Editing a minibinder against a VRR-NUC domain protein

The target was a VRR-NUC domain-containing protein from Pseudomonadota.

Target sequence: MSGLETRIQADIINFLIRDDRIAWVHRCNTGKSLVNGRMVEFGLGRGTADIIGMTCNGKFLAIEVKTPTGRISDHQRMWLKRVAMHGGLAAVVRSIDDVKASLNAGCGVVYGL

Starting binder sequence: MREREELRRRYRFAAEMLLEMIEDYPEARRRMSDAERRNLEEIEAEEDVEKLRRVIFRDGRKLLAILAEAQRERERAQ

All structures and effects described here were predicted by computation and judged at the binding interface, not measured.

The first design combined Arg10Tyr and Arg53Glu. Binder Arg10 had hydrogen-bonded to the backbone of target Asn57 and rested against Gly58 and the like-charged Lys59, while binder Arg53 had only grazed target Cys56. The pair probably left the binder holding the target less tightly than the starting design, the initial reference. No reliable pose emerged, and neither edit could be blamed individually.

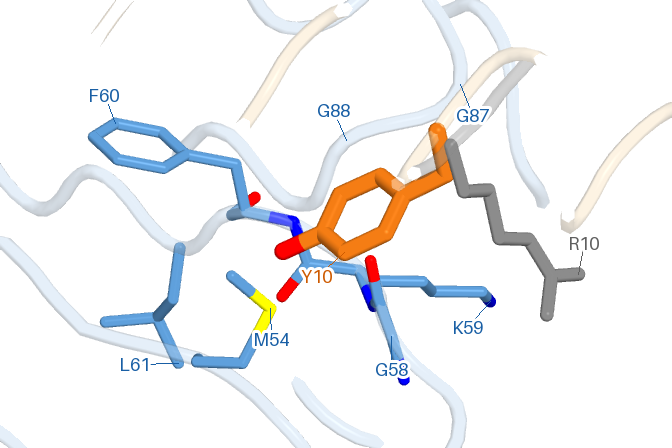
Arg10Tyr overlaid on the earlier pose near target Gly58 and Lys59, with the old side chain gray, the new one orange and target residues blue. These views use one predicted model apiece and draw its polar contacts as dashes; the description keeps to bonds found in a majority of the models.

Tyr11His and Met17Leu came next. In the binder's first helix, Tyr11 had lain against target Gly58, and Met17 against target Phe60 and Trp79. This variant's predicted binding was far weaker than the reference's. Its placement was uncertain; branched leucine may have fitted the aromatic pair less well than flexible methionine, though His11 could also have been responsible.

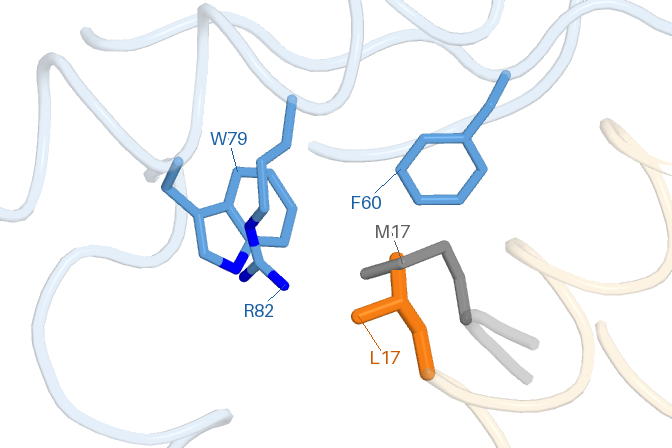
Met17Leu beside target Phe60, Trp79 and Arg82.

Ala14Asn replaced a small first-helix side chain that had packed on target Met54. When it was introduced, the modelled complex was weaker. There was no dependable pose to explain why, but a larger, polar group may have been hard to accommodate with the surrounding residues unchanged.

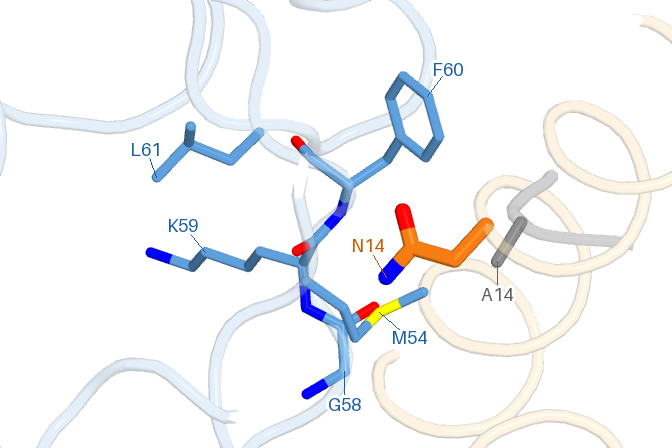
Ala14Asn overlaid on the earlier pose near target Met54, Gly58 and Phe60.

The next design paired Asp24Ala with Ile56Val. Binder Asp24, ending the first helix, had brushed the target's Gly43–Gly45 loop, and Ile56, in the fourth helix, had packed on target Met54. With both edits in place, predicted binding was stronger, and this became the reference. Ala24 settled against target Gly43 and Leu44, forming a backbone-to-backbone hydrogen bond with Gly43, while Val56 kept the Met54 contact. Elsewhere, binder Arg9 bonded to the backbone of target Met85, and binder Pro26 reached target Val35. Removing a charge plausibly let the helix approach the loop, although neither edit was tested alone.

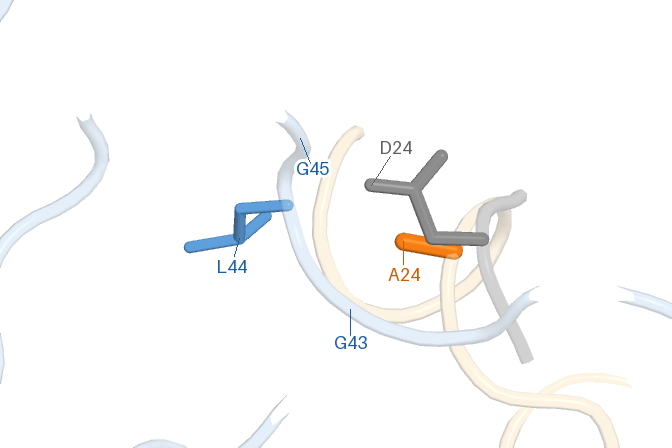
Asp24Ala beside target Gly43, Leu44 and Gly45.

Pro26Glu altered the start of the binder's second helix, where proline had rested on target Val35 and Phe42. The edit probably left the binder gripping much less tightly. No convincing pose was found, but a flexible, charged side chain would seem a poor substitute for a rigid ring on this hydrophobic patch.

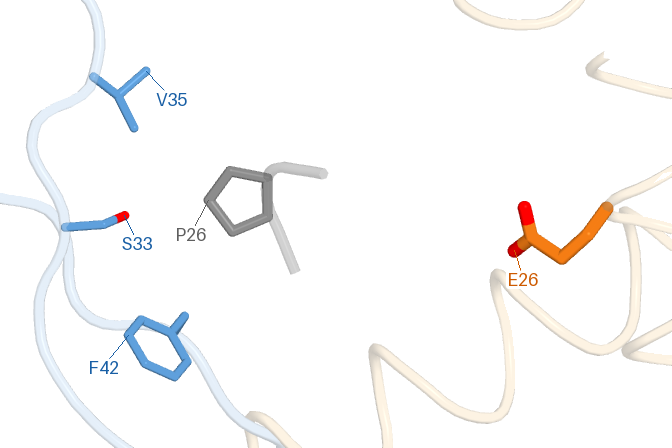
Pro26Glu overlaid on the earlier pose near target Val35 and Phe42.

Glu20Phe, Phe57Gln, Gly60Ala and Arg61His were made together. Binder Glu20 had formed a salt bridge with target Arg82, and Phe57 had covered target Ala23, Met54 and Cys56. Binder Gly60 had skimmed target Trp24, while Arg61 had no consistent partner. Computed binding fell far below the reference's. Phe20 met target Leu44 and Ala60 packed on Trp24, but Gln57 scarcely reached Cys56, His61 found no partner, and the recently gained Arg9 and Pro26 contacts disappeared. Losing hydrophobic cover at binder position 57 was one plausible cause among several.

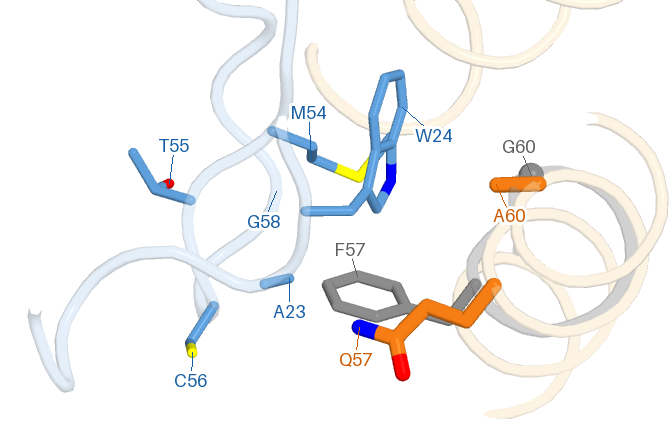
Phe57Gln and Gly60Ala beside target Ala23, Trp24, Met54 and Cys56.

Arg10Glu reversed the charge of the binder residue that had bonded to target Asn57 and sat against Gly58 and Lys59. When it was introduced, the predicted complex was weaker. Glu10 packed on target Lys59 and Gly87 without a salt bridge, binder Arg2 took over the Asn57 bond, and Arg9 lost its bond to target Met85. Arginine's reach and backbone bonding apparently mattered more than repulsion from the lysine.

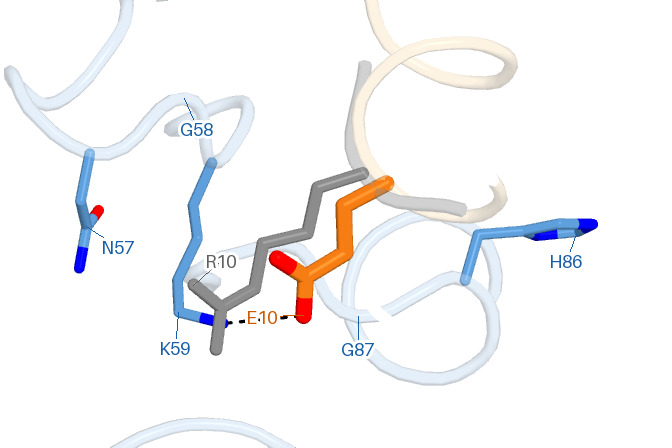
Arg10Glu beside target Asn57, Lys59 and Gly87.

Ala24Arg and Leu67Lys followed. Binder Ala24 had nestled against target Gly43 and Leu44, and Leu67, in the fourth helix, against target His26. With these in place, binding was expected to be far weaker than the reference's. The pose was unresolved; both edits put long, charged side chains at nonpolar packing positions, and either might have disrupted the fit.

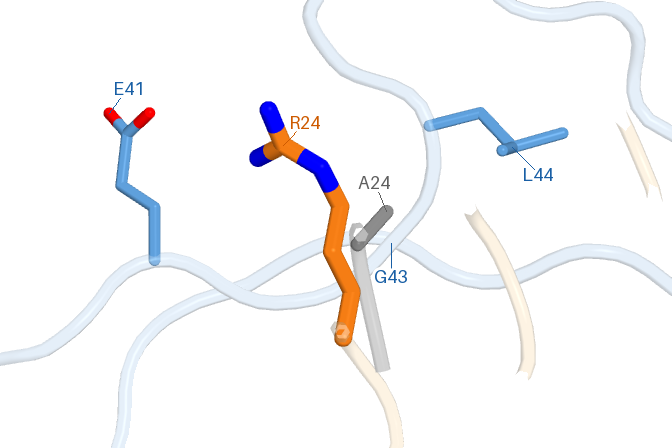
Ala24Arg beside target Glu41, Gly43 and Leu44.

Ala24Pro changed only the alanine that had bonded to target Gly43 and packed on Leu44. It probably left the binder less tightly attached. Pro24 made no lasting contact, binder Tyr25 left Gly43, and Arg9 lost its Met85 bond. New hydrogen bonds from binder Arg61 and Glu75 to target Ala23 and Asn29, respectively, did not compensate. Proline may have distorted the helix end, suggesting that smallness alone was insufficient here.

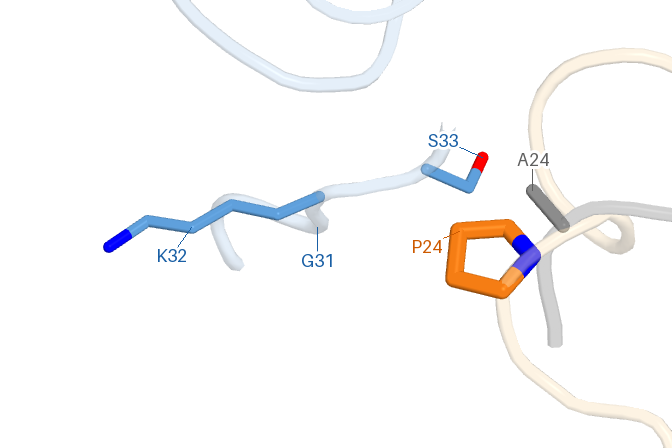
Ala24Pro, with the old binder overlaid on the new pose, near target Gly31, Lys32 and Ser33.

Phe13Leu shrank a first-helix residue that had contacted target Phe60, Arg82, Val83 and His86. Predicted binding for this design was much weaker than the reference's. No trustworthy pose remained. Since leucine is also hydrophobic, the pocket likely needed the size and flat face of an aromatic ring.

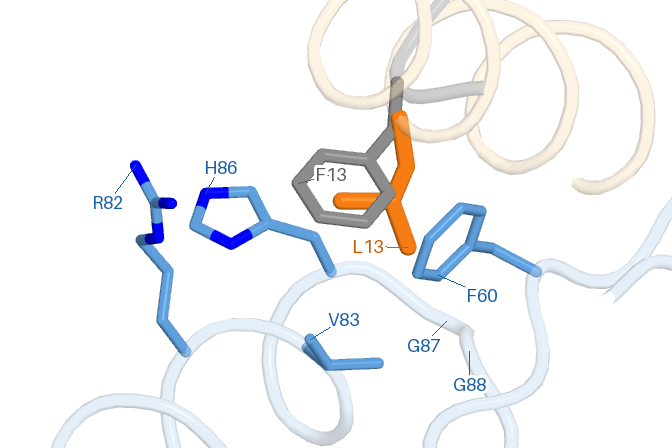
Phe13Leu among target Phe60, Arg82, Val83 and His86.

Another design combined Tyr25Leu and Arg74Met. Binder Tyr25, in a loop, had bonded to the backbone of target Asn29 and packed on Phe42 and Gly43; binder Arg74 had also leaned on Phe42. When these were introduced, the modelled complex loosened. Both new residues touched Phe42, and Met74 added target Val35, but Tyr25's hydrogen bond was gone, as were Ala24's Gly43 bond and Leu44 contact and Pro26's hold on Val35. Tyrosine may have been bracing this corner, though its effect was not isolated.

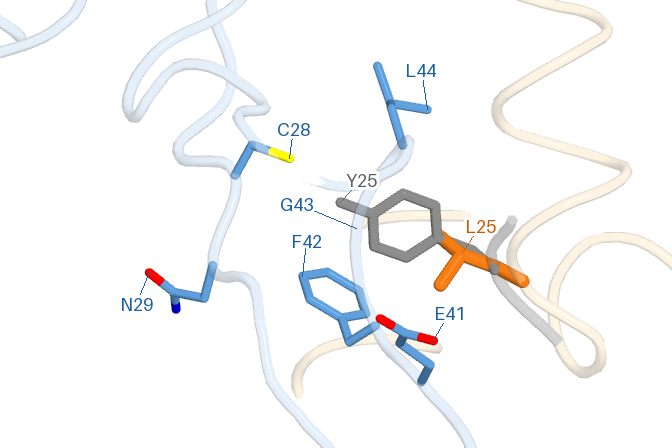
Tyr25Leu beside target Asn29, Phe42 and Gly43.

Phe13Leu was then paired with Arg53Asn. Binder Phe13 had occupied the pocket by target Phe60 and His86, whereas Arg53 had hardly met target Cys56. With both in place, computed binding was far weaker than the reference's. Again no pose was dependable, and Phe13Leu alone had been enough for such a loss, so little could be learned about Asn53.

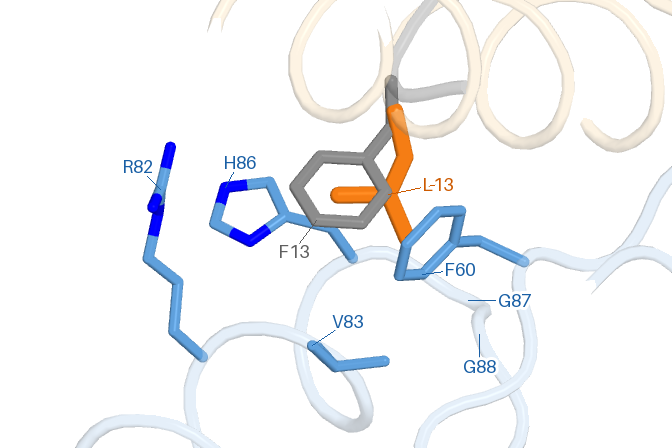
Phe13Leu in this design, near target Phe60, Val83 and His86.

Glu16Lys reversed the charge of a first-helix residue that had formed a salt bridge with target Arg82. It probably left the binder holding about as tightly, and the reference stayed. Lys16 made only glancing contact with Arg82. The bridge apparently contributed little, as is common for ion pairs exposed to water.

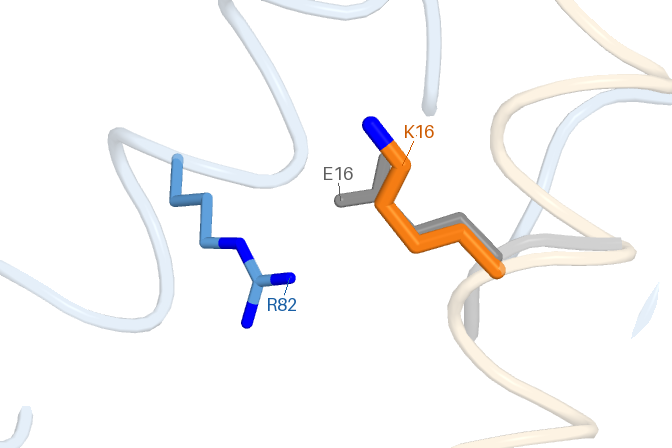
Glu16Lys beside target Arg82.

The next design joined Ala14Asn, Glu23Ala, Arg53Phe and Phe57Met. On the binder, Ala14 had touched target Met54, Glu23 had lacked a regular partner, Arg53 had grazed target Cys56, and Phe57 had covered target Ala23, Met54 and Cys56. Its predicted binding was stronger, making it the new reference. Asn14 packed on target Met54 and Phe60 and hydrogen-bonded to the backbones of Gly58 and Phe60. Phe53 spread across target Cys56, Asn57 and Gly58, Met57 retained Met54 and Cys56, and binder Ala23 made no steady contact. Because Ala14Asn alone had fared worse, the accompanying changes may have let its amide find partners; no single edit could take the credit.

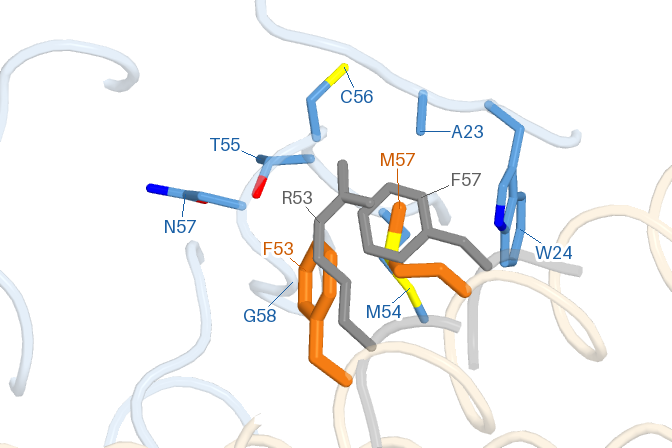
Phe57Met and Arg53Phe beside target Met54, Cys56, Asn57 and Gly58.

Leu64Gly removed a fourth-helix side chain that had packed on target Trp24. When it was introduced, the predicted complex was far tighter, and it became the reference. Gly64 itself hardly touched Trp24, but binder Gly60 gained a backbone hydrogen bond to it. Binder Tyr25 also reached target His26 and Arg10 bonded to the backbone of target Gly87, although binder Gln71 lost a bond to target Asn29. Glycine usually destabilizes helices, but here the leucine may have been propping the two surfaces apart.

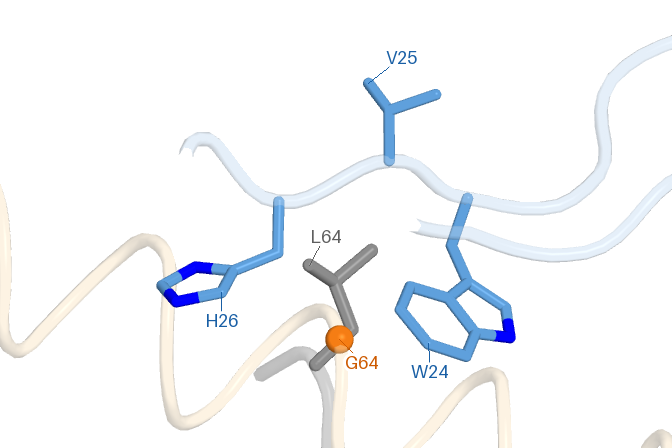
Leu64Gly beside target Trp24, Val25 and His26.

Glu20Met was combined with Glu44Leu. Binder Glu20 had formed a salt bridge with target Arg82, while Glu44, in the third helix, had no steady contact. With these in place, expected binding roughly matched the reference's, so neither was kept. Met20 and Tyr25 packed on target Leu44, and binder Leu44 found no partner. Meanwhile, binder Met17 lost target Trp79 and Ala24 lost its packing on Gly43, so gains and losses may have cancelled.

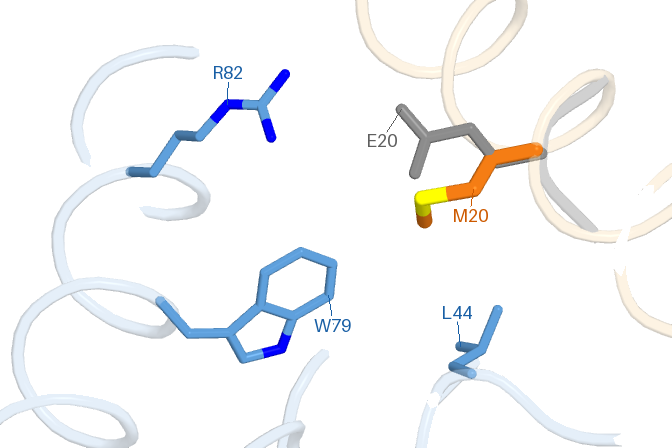
Glu20Met beside target Leu44, Trp79 and Arg82.

The best design overall carried Ala14Asn, Glu23Ala, Asp24Ala, Arg53Phe, Ile56Val, Phe57Met and Leu64Gly. It had a confidently modelled interface and was predicted to bind far better than the start.

Final binder sequence: MREREELRRRYRFNAEMLLEMIAAYPEARRRMSDAERRNLEEIEAEEDVEKLFRVVMRDGRKLGAILAEAQRERERAQ

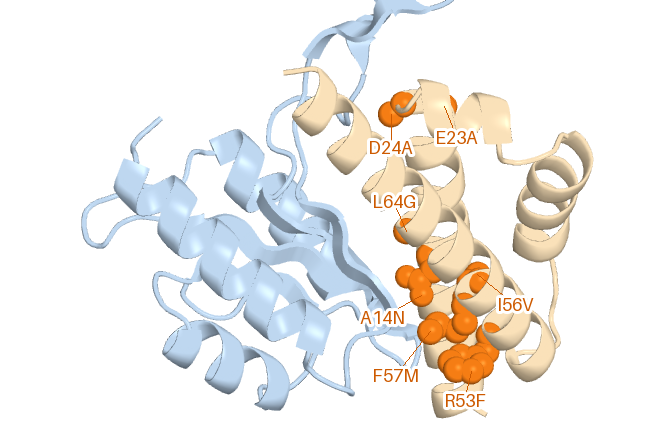
The final complex, with the target pale blue, the binder pale orange and side chains that differ from the start as orange spheres.

Against this target, the predictions favor an aromatic ring at binder position 13, filling the pocket by target Phe60, Val83 and His86, and arginine at 10 for backbone hydrogen bonding. They favor proline at 26 on target Val35 and Phe42, and minimal bulk at 64 opposite target Trp24. Evidence from combined edits, which is less certain, supports Met17 against target Phe60 and Trp79, alanine at 24 and tyrosine at 25 along the target's Phe42–Leu44 stretch, and hydrophobic residues at 53 and 57 over target Met54 to Gly58. Binder Asn14 was favored only alongside other changes, and the salt bridges to target Arg82 appeared individually dispensable. The predictions argue against shrinking Phe13, placing proline at 24 or putting charges on the hydrophobic patches.